# Mutating a minibinder against the CI repressor

The target was the CI repressor from Paracoccaceae.

Target sequence: MSYVAKIIAVFGGVRPMARTIGQPVSTVQSWKDRESIPDECKVEVLLCANRLGLGIVREDFFPTLPEDQQGAA

Starting binder: MSEEEILKELDKYLDTPEFQNFIKKALEDAIKQGISKEDAVLLGHMLGMKMVYDYFSERGAGKEAEEYEEKLDDRVLARIQKMVEEAMKKQ

No binder described here was made or tested; all structures and binding effects are computed predictions.

## Trial 1

His45Val, Glu69Asp and Leu77Ile were assessed together; the binder was predicted to fall far short of the starting design. His45 had packed against target Pro16 and Arg19, Leu77 against Arg19, and Glu69 had formed a salt bridge and backbone hydrogen bond with Arg15. No reliable complex emerged, leaving the responsible mutation unclear.

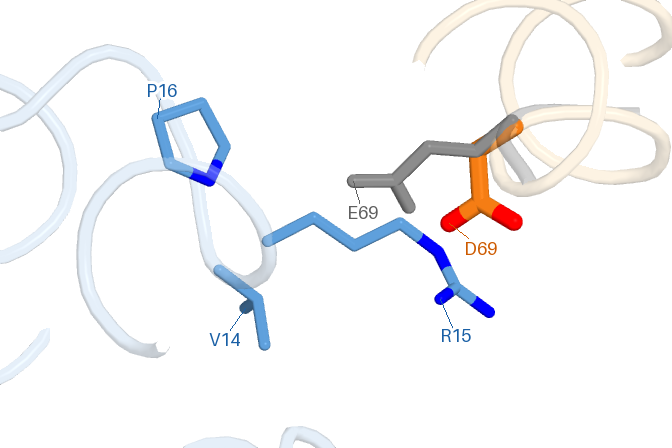
Glu69Asp, overlaid on the earlier pose near target Val14, Arg15 and Pro16, with the old side chain gray, the new orange and target residues blue. Each close-up shows one of several predicted models, with close polar atoms joined by dashes; the text counts only contacts that most of the models share.

## Trial 2

The Leu42Ile, Met46Gln and Tyr53Gln variant was modelled as a much weaker binder, with no dependable pose. On binder helix 3, Leu42 had contacted target Arg19 and Thr20, Met46 had met Phe11, Thr20 and Leu54, and Tyr53 had grazed Gly12. Polar glutamine may have suited the largely hydrophobic patch around Phe11 poorly.

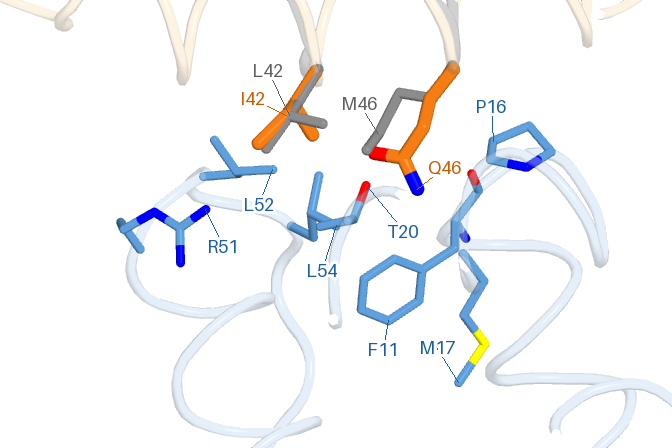
Met46Gln and Leu42Ile, overlaid on the earlier pose near target Phe11, Thr20 and Leu54.

## Trial 3

With Leu42Glu, Tyr53Thr and Glu70Trp, predicted binding was far looser and placement uncertain. Tryptophan removed an acid beside target Arg15, while glutamate put a charge where leucine had packed against target Arg19 and Thr20. Either could have contributed.

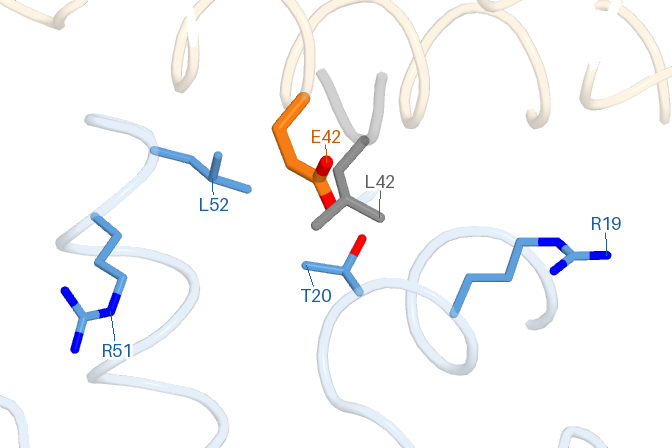
Leu42Glu near target Arg19 and Thr20.

## Trial 4

Phe22Tyr, Ile35Met and Lys50Gln were assessed; the binder was predicted to outperform the starting design and became the running best. In a binder loop, Met35 packed against target Leu52, which isoleucine had only brushed. Gln50 kept lysine's hydrogen bond to the target Val10 backbone and added one to Ala9, but gave up packing on Gly12. Binder residue 22 made no lasting contact in either form. The individual contributions were not separated.

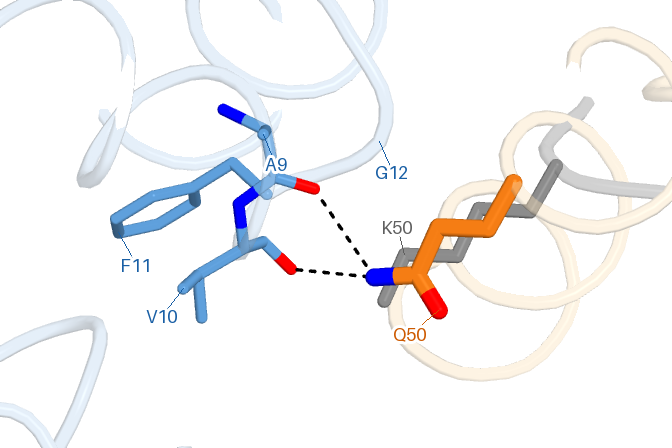
Lys50Gln beside target Ala9, Val10 and Gly12.

## Trial 5

The Leu42Phe, Leu43Ser and Glu69Ala variant appeared a far weaker binder in the model, which found no convincing pose. Alanine could not keep the salt bridge to target Arg15, and phenylalanine may have crowded Arg19 and Thr20. Leu43 had only skimmed target Leu52 and Leu54.

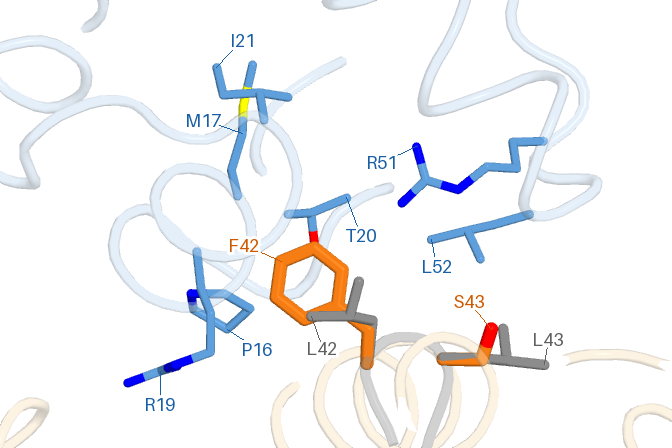
Leu42Phe and Leu43Ser, overlaid on the earlier pose near target Arg19, Thr20 and Leu52.

## Trial 6

With Leu42Thr, Met46Glu and Met49Tyr, predicted binding was much looser and no trustworthy complex formed. All replaced nonpolar packing residues on binder helix 3, including Met49 against target Pro16. A charge facing target Phe11, Leu52 and Leu54 was one plausible cause.

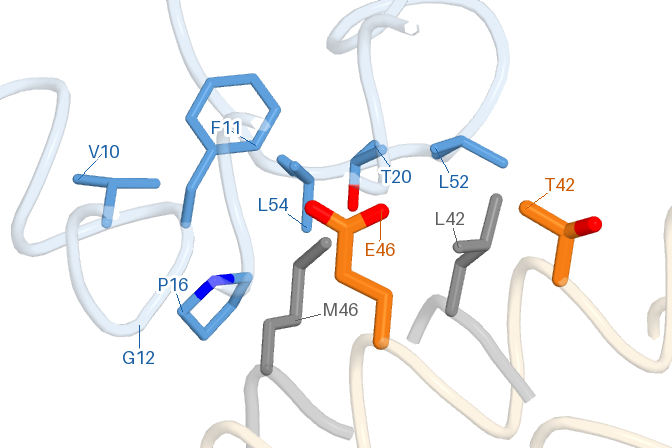
Met46Glu and Leu42Thr near target Phe11, Thr20 and Leu54.

## Trial 7

Met46Lys was assessed alone; the binder was predicted to underperform the running best by a wide margin and could not be placed reliably. Methionine had nestled against target Phe11, Thr20, Leu52 and Leu54. Lysine is similarly long and flexible, so the cost of burying its charge was the likely problem.

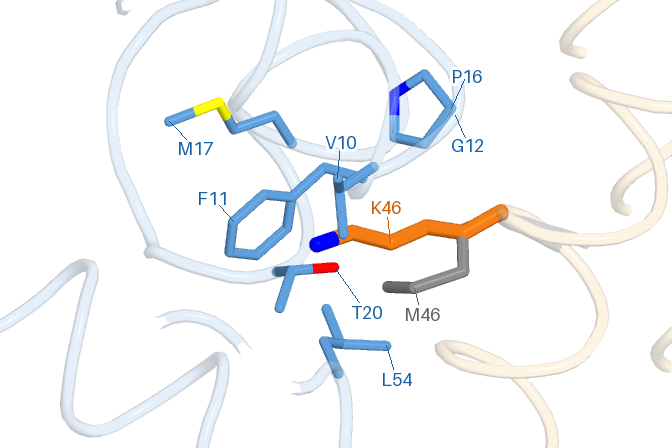
Met46Lys, overlaid on the earlier pose near target Phe11, Thr20 and Leu54.

## Trial 8

The Leu42Gln variant was modelled as a far weaker binder, without a credible pose. Although target Arg19 and Thr20 are polar, their carbon atoms offer a nonpolar surface, which leucine probably covered better than an amide could.

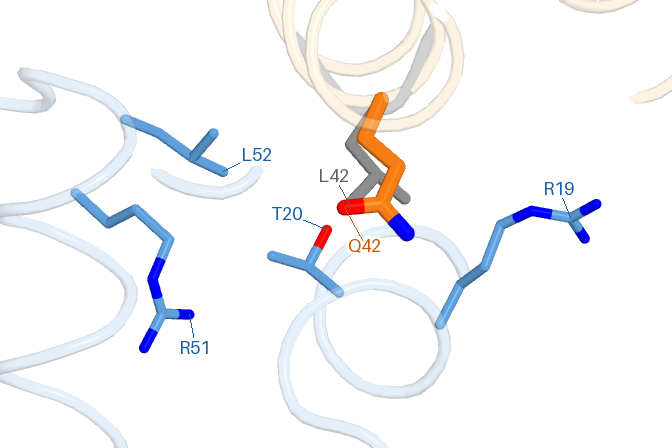
Leu42Gln near target Arg19 and Thr20.

## Trial 9

With Gln50Met and Glu70Ile, predicted binding was much looser and the pose unresolved. Methionine could not reproduce glutamine's hydrogen bonds to the backbone of target Ala9 and Val10, nor isoleucine the salt bridge to Arg15. Either loss may have mattered.

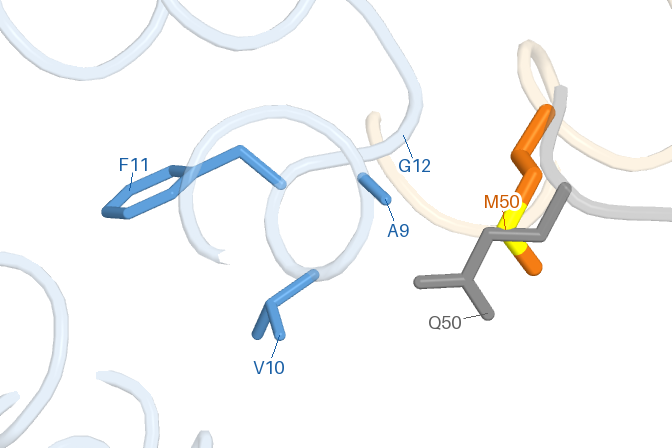
Gln50Met beside target Ala9 and Val10.

## Trial 10

Ile6Leu, Leu42Lys and Met46Pro were assessed; the binder was predicted to trail the running best badly, with no reliable placement. Binder Ile6 had made no stable target contact. Lysine brought a like charge toward target Arg19, and proline may have distorted binder helix 3 opposite target Phe11.

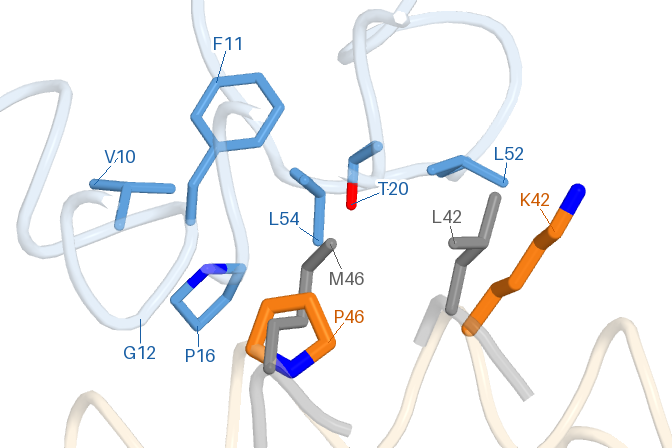
Met46Pro and Leu42Lys near target Phe11, Pro16 and Thr20.

## Trial 11

The Leu43Met variant was modelled as a weaker binder. Methionine packed against target Leu52, which leucine had only grazed, but binder Gln50 lost its hydrogen bond to target Ala9 and binder Leu77 its packing on target Arg19. Closer local contact thus brought no net benefit, though the cause remained uncertain.

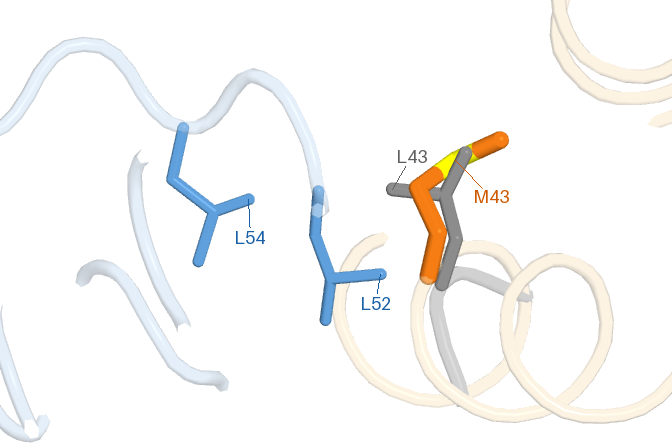
Leu43Met beside target Leu52 and Leu54.

## Trial 12

With Leu43Gly and Glu70Tyr, predicted binding was looser. Gly43 remained in marginal contact with target Leu52, and Tyr70 packed against target Arg15 without the salt bridge. Binder Tyr53 gained contact with target Gly12, and binder Glu69 with Gly13 and the Val14 backbone, while the bond from Gln50 to target Ala9 disappeared. Lost charge pairing or a less stable helix may have outweighed the gains.

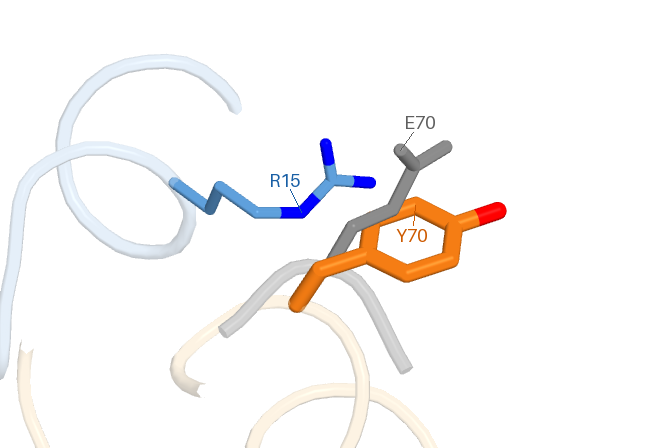
Glu70Tyr beside target Arg15.

## Trial 13

Met46Ile was assessed alone; the binder was predicted to outperform the running best by a wide margin and replaced it. Isoleucine kept the packing on target Phe11 and Leu54, but not on Thr20 or Leu52. Binder Leu43 now packed against target Leu52, and Gln50 lost its bond to target Ala9, which was evidently dispensable. The contacts alone did not explain the gain; a compact, less flexible hydrophobic side chain may have seated the helix better.

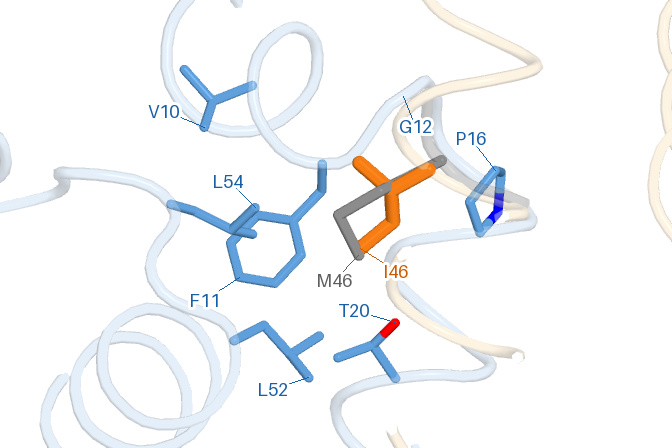
Met46Ile beside target Phe11 and Leu54.

## Trial 14

The Met35Trp, Leu43Val and Glu69Asp variant was modelled as a weaker binder. Trp35 preserved packing on target Leu52, and Asp69 formed a salt bridge with target Arg15, which Glu69 had by then only brushed. The shorter Val43 scarcely reached target Leu52, a possible source of the decline.

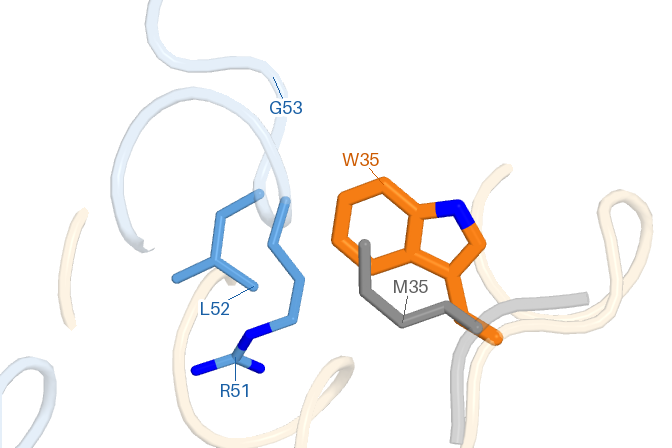
Met35Trp near target Arg51 and Leu52.

## Trial 15

With Asp39Thr, predicted binding was far looser. Aspartate, on binder helix 3, had packed against target Arg51 and Leu52 and formed a salt bridge with Arg51. Neutral threonine only grazed them, suggesting that the charge pair anchored this end of the helix.

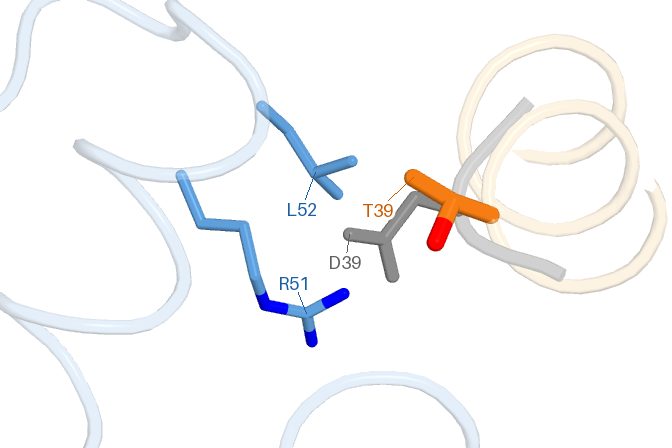
Asp39Thr beside target Arg51 and Leu52.

## Trial 16

Ile46Phe and Leu77Trp were assessed; the binder was predicted to fall far below the running best and lacked a dependable pose. Ile46 had packed against target Phe11 and Leu54, whereas Leu77 had only skimmed Arg19. Either aromatic replacement may have been too bulky.

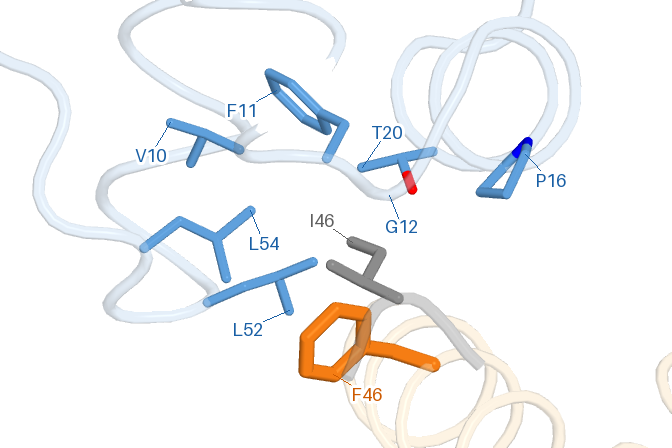
Ile46Phe near target Phe11 and Leu54.

## Trial 17

The His45Gly and Arg75Leu variant was modelled as a stronger binder and was carried forward. Glycine gave up histidine's packing on target Pro16 and only brushed Arg19; binder residue 75 made no lasting contact before or after. Binder Ile46, Tyr53 and Glu69 gained packing on target Thr20, Gly12 and Val14, respectively, while Leu43 lost it on target Leu52 and Asp73 on target Arg15. Removing histidine may have let the helix settle differently, but neither mutation was tried alone.

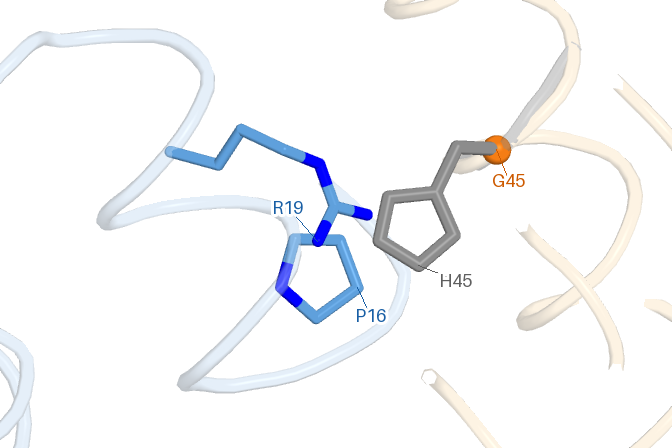
His45Gly near target Pro16 and Arg19.

## Final design

The best design carried Phe22Tyr, Ile35Met, His45Gly, Met46Ile, Lys50Gln and Arg75Leu. It was predicted to bind far better than the starting design, with a confidently modelled interface.

Final binder: MSEEEILKELDKYLDTPEFQNYIKKALEDAIKQGMSKEDAVLLGGILGMQMVYDYFSERGAGKEAEEYEEKLDDLVLARIQKMVEEAMKKQ

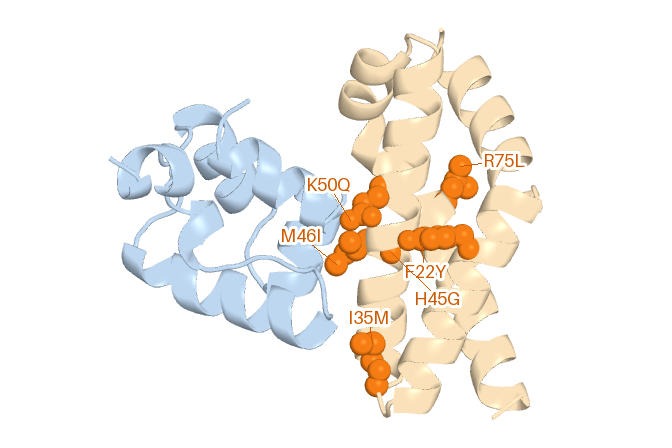
The final complex, with the target pale blue, the binder pale orange and side chains differing from the start as orange spheres.

## What the predictions favored

The predictions favored a hydrophobic center on binder helix 3: isoleucine at 46 against target Phe11, Thr20 and Leu54, and leucine at 42 against target Arg19 and Thr20. Binder Asp39 supplied an important negative charge opposite target Arg51. Single mutations supported these choices, as well as keeping Leu43.

Less directly, they favored binder Met35 against target Leu52, Met49 against Gly12 and Pro16, a hydrogen-bond donor at 50 for the Val10 backbone, and glycine at 45. On binder helix 4, Glu69 hydrogen-bonded to the backbone of target Val14 and Arg15, while Glu70 and Asp73 paired with target Arg15 and Arg19, respectively.

The clearest changes to avoid were lysine at binder position 46, glutamine at 42 and loss of the acid at 39. Every variant that replaced Leu42 or Glu70, or placed a polar residue, proline or phenylalanine at 46, was also predicted to bind more weakly, although most carried other mutations too.